Client: The target is the protein-export chaperone SecB from Yersiniaceae: MEFDLIDIEVKSLHLTKETQAKDKKPQYQLNLQSTMDFNKHDSRSFRLNVSTVMTGNNGFDLQVEQIFYFIFKKDVTLEKAQEIILAASTESIIYPYVRTYIVNLLTMSGFPQVHIPLMLFNK

The starting nanobody, numbered sequentially, is: QVQLQESGGGLVQAGGSLRLSCAASGRTGSFKYMGWFRQAPGKEREFVTAINTDINFINYADSVKGRFTISRDNAKNTAYLQMNSLKPEDTAVYYCAGRTSSSSSSVLDMDYWGQGTQVTVSS

The two are predicted to dock like this:
């Protein structure tokens, strides 16, 4: 791996309880979007801004924004930085942390039955 | 076997919008990643965006973030690219791409490519 994860921050959290829809089976959709942020004052550091949205008919809407802080093991140009990040499996790096945060949050908020797979493509 | 076919390209004025579609045929139930690349005359093909089909994890190239949106329709095995606020610099042949394996999580490693659709943005 050409970079290391050094810190994670929750930038914002919005959880809204909704009236549970009728007698439908609980279902949700999990969507993650990441954007790259480069530090013009430190070419070795970058961050991923990860926006996570969970929606469904299970009585809640959830939006979390997290910042994942990374450092390259070596100096890189900004042009090469994007290529290195896109070549890496960033979703595999961040997914365990996002999953763990959401599962814990929902459990502590009264939604203990939410199942999110431990690994990507584990179906 | 697996084939990808783009549609929706055309001529549009700067500031306008276009929506591209990519229909997959063949063994279509197994794409792990779908995405869009583009190639302007005299330039190398460049990454635009890709989506992970498990959790809809999305990466955007820095040059298109905030203006382009990828989405997909699981039922139709179709990916879409909504292009807003188009600029003359977006003029290129746009290629749909996909990967059926999760063994590489790089969004740059695509196995299947469409034939391309021309997008021309006039000033």
């Amino acid at each position: 791996m050409e970079f290391d994860l050094i810190d994670i921050e929750v930038k914002s959290l919005h959880l809204t309880k909704e009236t549970q829809a009728k007698d439908k089976k609980p279902q949700y959709q999990l969507n993650l979007q990441s954007t790259m942020d480069f530090n013009k004052h430190d070419s070795r550091s970058f961050r991923l801004n990860v926006s996570t949205v969970m929606t469904g008919n299970n009585g809640f809407d959830l939006q979390v924004e997290q910042i994942f802080y990374f450092i390259f093991k070596k100096d890189v140009t900004l042009e090469k930085a994007q290529e290195i990040i896109l070549a890496a499996s960033t979703e595999s790096i961040i997914y365990p942390y996002v999953r763990t945060y959401i599962v814990n949050l929902l459990t502590m908020s009264g939604f203990p039955q939410v199942h999110i797979p431990l690994m990507l493509f584990n179906k | 076997q697996v084939q990808l076919q783009e549609s929706g390209g055309g001529l549009v004025q700067a500031g306008g919008s276009l929506r591209l579609s990519c229909a997959a045929s063949g063994r279509t139930g197994s794409f792990k990643y779908m995405g869009w690349f583009r190639q302007a005359p005299g330039k190398e093909r460049e990454f635009v965006t890709a989506i992970n089909t498990d959790i809809n994890f999305i990466n955007y190239a820095d040059s298109v973030k905030g203006r382009f949106t990828i989405s997909r329709d699981n039922a139709k095995n179709t990916a879409y690219l909504q292009m807003n606020s188009l600029k003359p610099e977006d003029t290129a042949v746009y290629y749909c791409a996909g990967r059926t394996s999760s063994s590489s999580s790089s969004v740059l490693d695509m196995d299947y490519w469409g034939q391309g659709t021309q997008v021309t943005v006039s000033s």

Consultant: All structures and binding effects here are computed predictions, not laboratory measurements.

Client: The first trial is Y33T, T53I, F57I and S105D. On SecB, the binder's Tyr33 hydrogen-bonds to Glu91, Thr53 grazes Phe121, Phe57 rests against Leu32, Ser34, Glu91 and Ile94, and Ser105 touches Ser89. Would these substitutions likely compromise the binder's hold?

Consultant: Yes, severely, with no reliable pose predicted. Losing two interface rings may explain it.

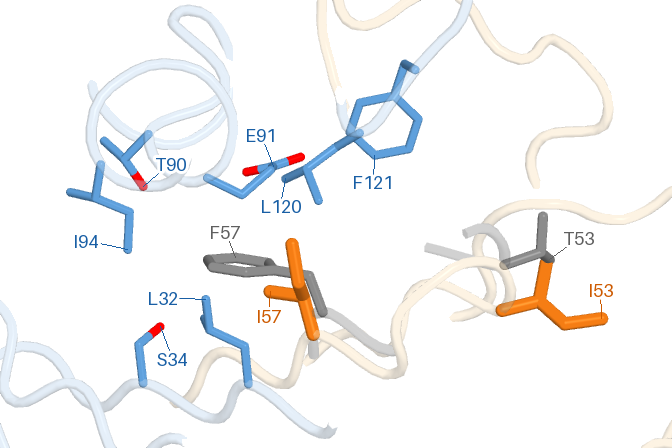
F57I and T53I near SecB's Leu32, Ile94 and Phe121, with old side chains gray, new ones orange and target residues blue. Each close-up shows one of several predicted models, with close polar atoms joined by dashes; a bond that most other predictions lack is treated as absent in the text.

Client: Next come D54H and F57L. The binder's Asp54 hydrogen-bonds to the backbone of SecB's Phe121. Would binding be unaffected?

Consultant: No, predicted binding drops sharply and the pose becomes uncertain. Leucine may be a poor stand-in for the flat ring, though histidine could also be responsible.

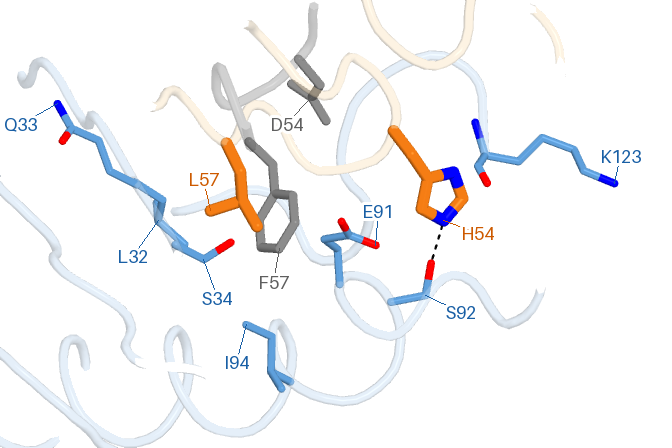
F57L and D54H near SecB's Leu32, Ile94 and Lys123.

Client: Take I55F and F57R. The binder's Ile55 nestles among SecB's Leu30, Leu32, Tyr95 and Leu120. Does the binder become less sticky?

Consultant: Yes, far less in the prediction, with no dependable placement. Added bulk and charge may suit this largely greasy patch poorly.

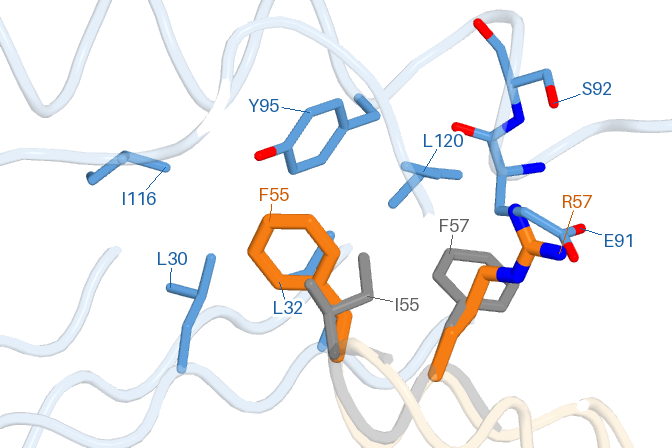
F57R and I55F, overlaid on the earlier pose, near SecB's Leu32, Tyr95 and Leu120.

Client: Suppose I say T53W with F57L, enlarging the binder residue that skims SecB's Phe121 and again removing the ring, would impair recognition. True?

Consultant: True, greatly, as modelled, and no clear pose emerges. Every trial so far replaces the binder's Phe57, which suggests its importance without isolating it.

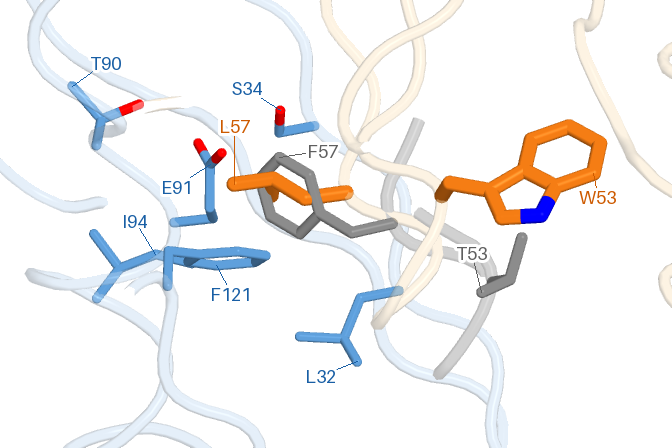
F57L and T53W near SecB's Leu32, Ile94 and Phe121.

Client: Would D54Y and L108F likely compromise the hold? The binder's Asp54 meets SecB's Phe121, while Leu108, in CDR3, leans on SecB's Leu86 and Ala87.

Consultant: Yes, the predicted hold weakens. Tyr54 reaches SecB's Pro117, Leu120 and Asn122, and Phe108 adds SecB's Glu83. However, the binder's Ile55 leaves SecB's Leu30 and Leu32, so the rings may be displacing useful packing.

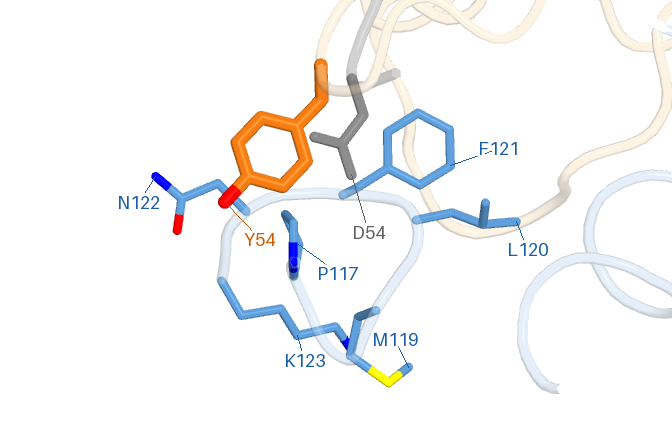
D54Y near SecB's Pro117, Leu120, Phe121 and Asn122.

Client: Now D54W, I55W, I58Q and L108V. Besides the contacts described, the binder's Ile58 pairs its backbone with SecB's Leu32 and Ser34. Would binding be unaffected?

Consultant: No, it is expected to fall steeply, without a credible pose. Adjacent tryptophans could crowd CDR2 where it meets the target's strand.

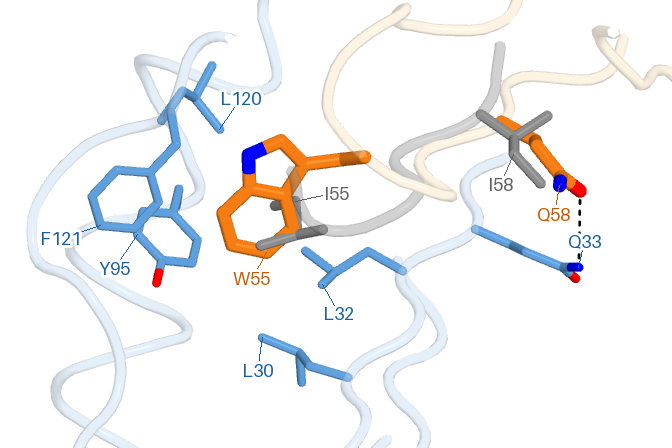
I55W and I58Q near SecB's Leu30, Leu32 and Tyr95.

Client: Consider N52Q and S106I. The binder's Asn52 touches SecB's Phe121, and Ser106 hydrogen-bonds to the backbone of SecB's Leu86 and Ala87. Is the variant less sticky?

Consultant: Yes, much less by prediction, and its placement is unresolved. Isoleucine lacks serine's hydroxyl and may be too large so near the target's backbone.

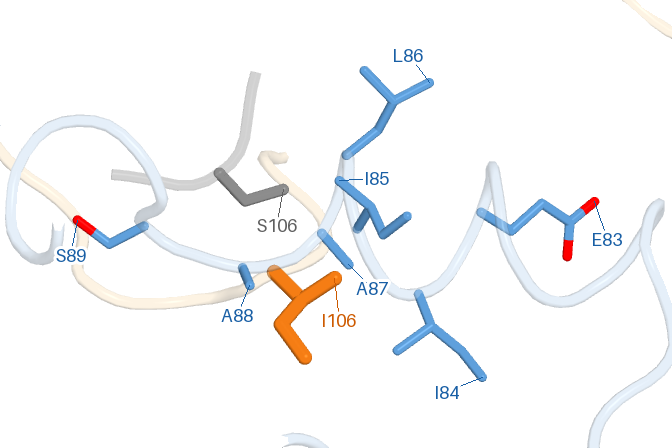
S106I, overlaid on the earlier pose, near SecB's Leu86 and Ala87.

Client: N52I and S106L, replacing those same two residues, would impair recognition. True?

Consultant: True, predicted recognition suffers heavily, again with no trustworthy pose. Crowding at binder position 106 fits both trials, but so does a need for Asn52.

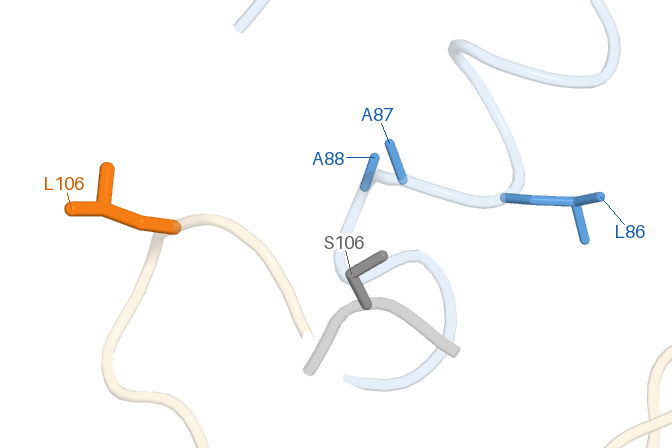
S106L, overlaid on the earlier pose, near SecB's Leu86, Ala87 and Ala88.

Client: The binder's Asn56 hydrogen-bonds to SecB's Asn31, and Val107 contacts SecB's Leu86. Would N56A and V107Y likely compromise the hold?

Consultant: Yes, the modelled hold loosens. Ala56 only brushes the target. Tyr107 hydrogen-bonds to SecB's Glu91, but the binder's Tyr33 loses its own bond there, so the tyrosines may compete.

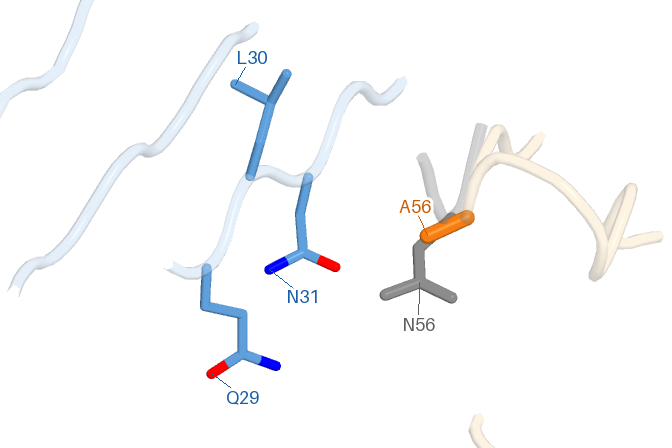
N56A near SecB's Gln29, Leu30 and Asn31.

Client: Would Y33M and S105N leave binding unaffected? The binder's Tyr33 engages SecB's Glu91 and Phe121, and Ser105 lies against SecB's Ser89.

Consultant: No, computed binding falls a long way, leaving no convincing pose. Methionine cannot replace the hydrogen bond to Glu91, which may contribute.

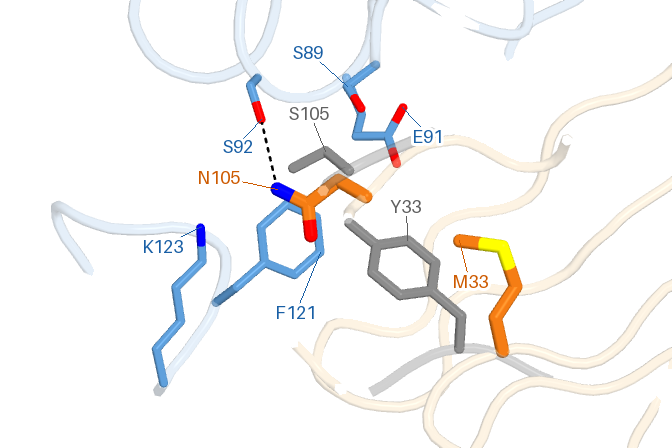
S105N and Y33M near SecB's Ser89, Glu91 and Phe121.

Client: Next are F57Y and S104G. The binder's Phe57 covers SecB's Leu32, Ser34, Glu91 and Ile94, while Ser104 has no lasting contact. Does the binder become less sticky?

Consultant: No, it is predicted to be stickier, and becomes the best design so far. Tyr57 keeps the ring's packing and adds hydrogen bonds to SecB's Ser34 and Thr90, while Gly104 just grazes SecB's Lys123. The hydroxyl plausibly satisfies polar groups beside the greasy patch, though glycine may help too.

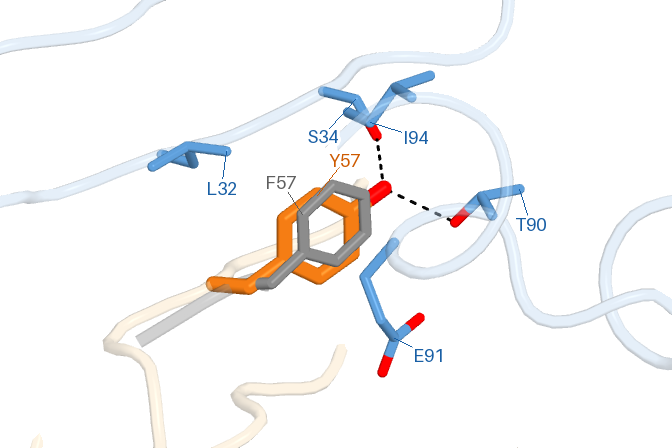
F57Y near SecB's Leu32, Ser34, Thr90 and Ile94.

Client: Add Y33R, S103D, S106G and L108K to that design. On SecB, the binder's Tyr33 bonds to Glu91, Ser103 skims Lys123, and Ser106 and Leu108 meet Leu86 and Ala87. These would impair recognition. True?

Consultant: Not true; predicted recognition improves, and all four carry forward. Arg33 forms a salt bridge with SecB's Glu91, while Asp103 makes no steady contact. The binder's Gly106, Val107 and Lys108 make backbone hydrogen bonds with SecB's Leu86 or Ala87. Charge pairing and a closer-fitting CDR3 could both contribute.

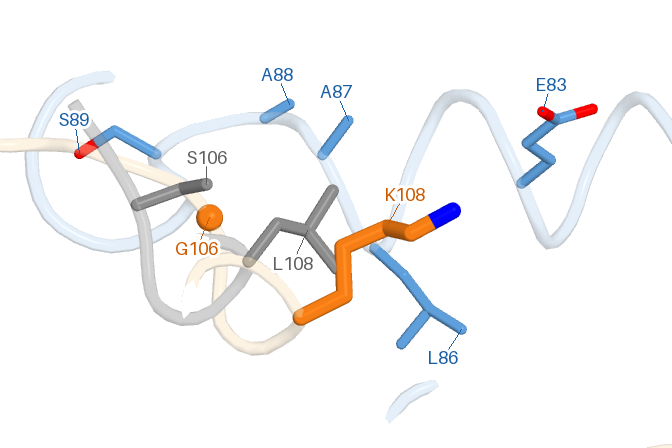
L108K and S106G near SecB's Glu83, Leu86 and Ala87.

Client: Would D54E, Y57F, G104S and G106M likely compromise the hold? The binder's Asp54 now lacks steady contact, Tyr57 bonds to SecB's Ser34 and Thr90, and the glycines bond through their backbones to SecB's Ser89 and Ala87.

Consultant: Yes, badly, and no firm pose is predicted. Phe57 and Ser104 were tolerated at the start, so suspicion also falls on Glu54 and especially Met106, another bulky residue at that position.

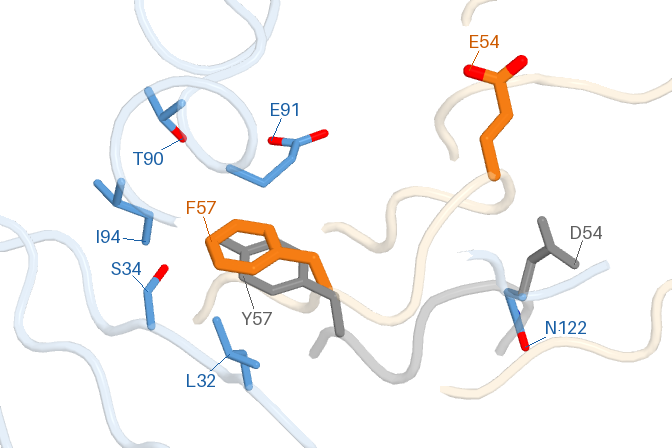
Y57F and D54E near SecB's Ser34, Thr90 and Asn122.

Client: The binder's Ile55 now contacts SecB's Glu91 and Phe121, and Tyr57 retains its packing and bonds. Would I55M and Y57Q leave binding unaffected?

Consultant: No, expected binding drops greatly, and the pose is in doubt. Glutamine can hydrogen-bond but has no ring, which may be the larger loss.

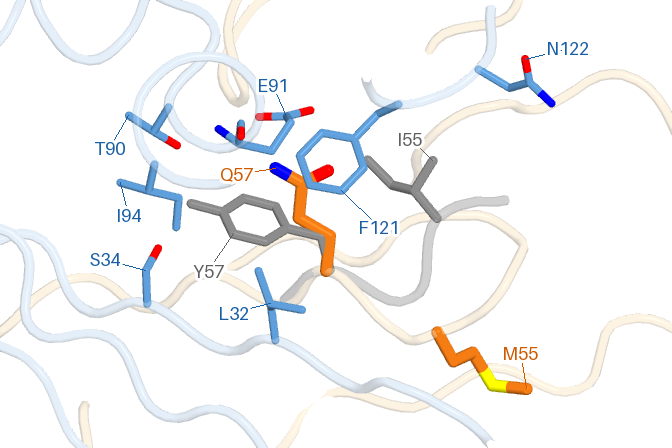
Y57Q and I55M, overlaid on the earlier pose, near SecB's Leu32, Thr90 and Phe121.

Client: Take I55T and S105Q. The binder's Ile55 sits against SecB's Glu91 and Phe121, and Ser105 only skims the stretch around SecB's Ser89. Is the variant less sticky?

Consultant: No, it is modelled as stickier and becomes the best design so far. The pose shifts, with Thr55 touching SecB's Leu120. Gln105 hydrogen-bonds to SecB's Thr90 and Leu86 backbone, and the binder's Lys108 reaches SecB's Glu83. Glutamine's longer reach may anchor CDR3, though the two effects cannot be separated.

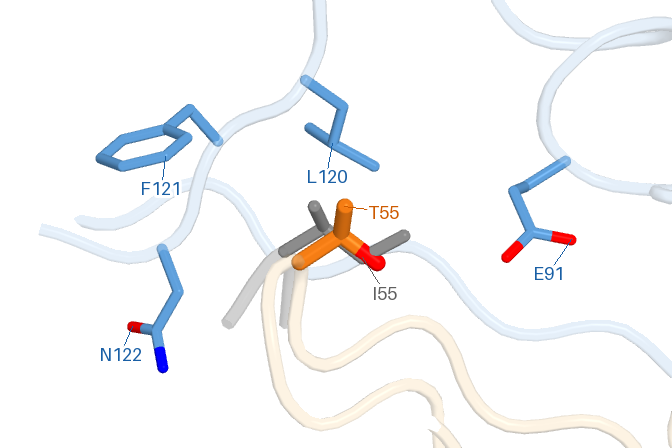
I55T near SecB's Glu91, Leu120 and Phe121.

Client: Consider R33Y, T53Q, G104R and G106S. The binder's Arg33 pairs with SecB's Glu91, Thr53 makes a backbone bond to SecB's Asn122, and both glycines brush SecB's Leu86. These would impair recognition. True?

Consultant: True, predicted recognition is far poorer. Gln53 keeps the backbone bond, but Tyr33 scarcely reaches SecB's Glu91, and Arg104 and Ser106 find no stable partner. The binder's Gln105 also loses its bonds, suggesting that disturbed CDR3 packing compounds the lost salt bridge.

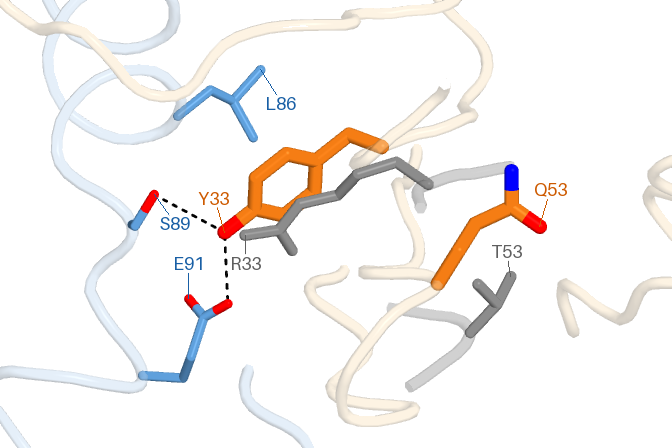
R33Y and T53Q, with SecB's Leu86, Ser89 and Glu91.

Client: Which design is best overall?

Consultant: The one carrying Y33R, I55T, F57Y, S103D, S104G, S105Q, S106G and L108K. It has a confidently modelled interface and is predicted to bind far better than the start: QVQLQESGGGLVQAGGSLRLSCAASGRTGSFKRMGWFRQAPGKEREFVTAINTDTNYINYADSVKGRFTISRDNAKNTAYLQMNSLKPEDTAVYYCAGRTSSDGQGVKDMDYWGQGTQVTVSS

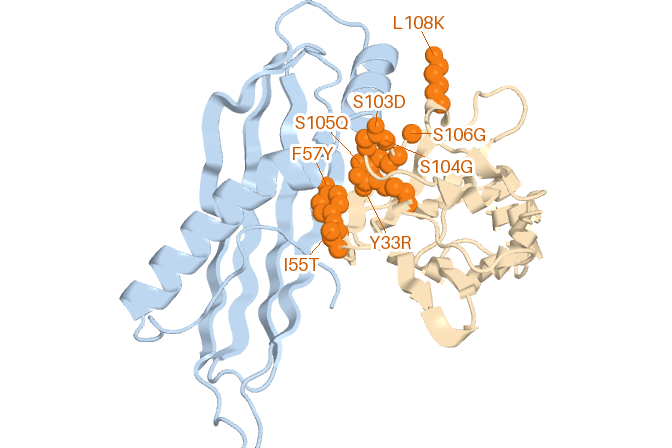
The final complex, with SecB pale blue, the binder pale orange and side chains differing from the start as orange spheres.

Client: What does this target want from a binder?

Consultant: The predictions favor backbone pairing from binder positions 58, 60 and 62 along SecB's strand from Leu32 to Met36. Beside it they favor an aromatic residue at 57, preferably tyrosine, covering SecB's Leu32 and bonding to its Ser34 and Thr90. They also favor positive side chains at 33 and 108, facing SecB's Glu91 and Glu83, a modest residue such as threonine at 55, and a polar glutamine at 105 between glycines, close to SecB's Leu86.

They argue against removing the ring at binder position 57, adding bulk at 54, 55 or 106, or leaving 33 unable to bond to SecB's Glu91. Since every trial combines substitutions, each preference remains an inference.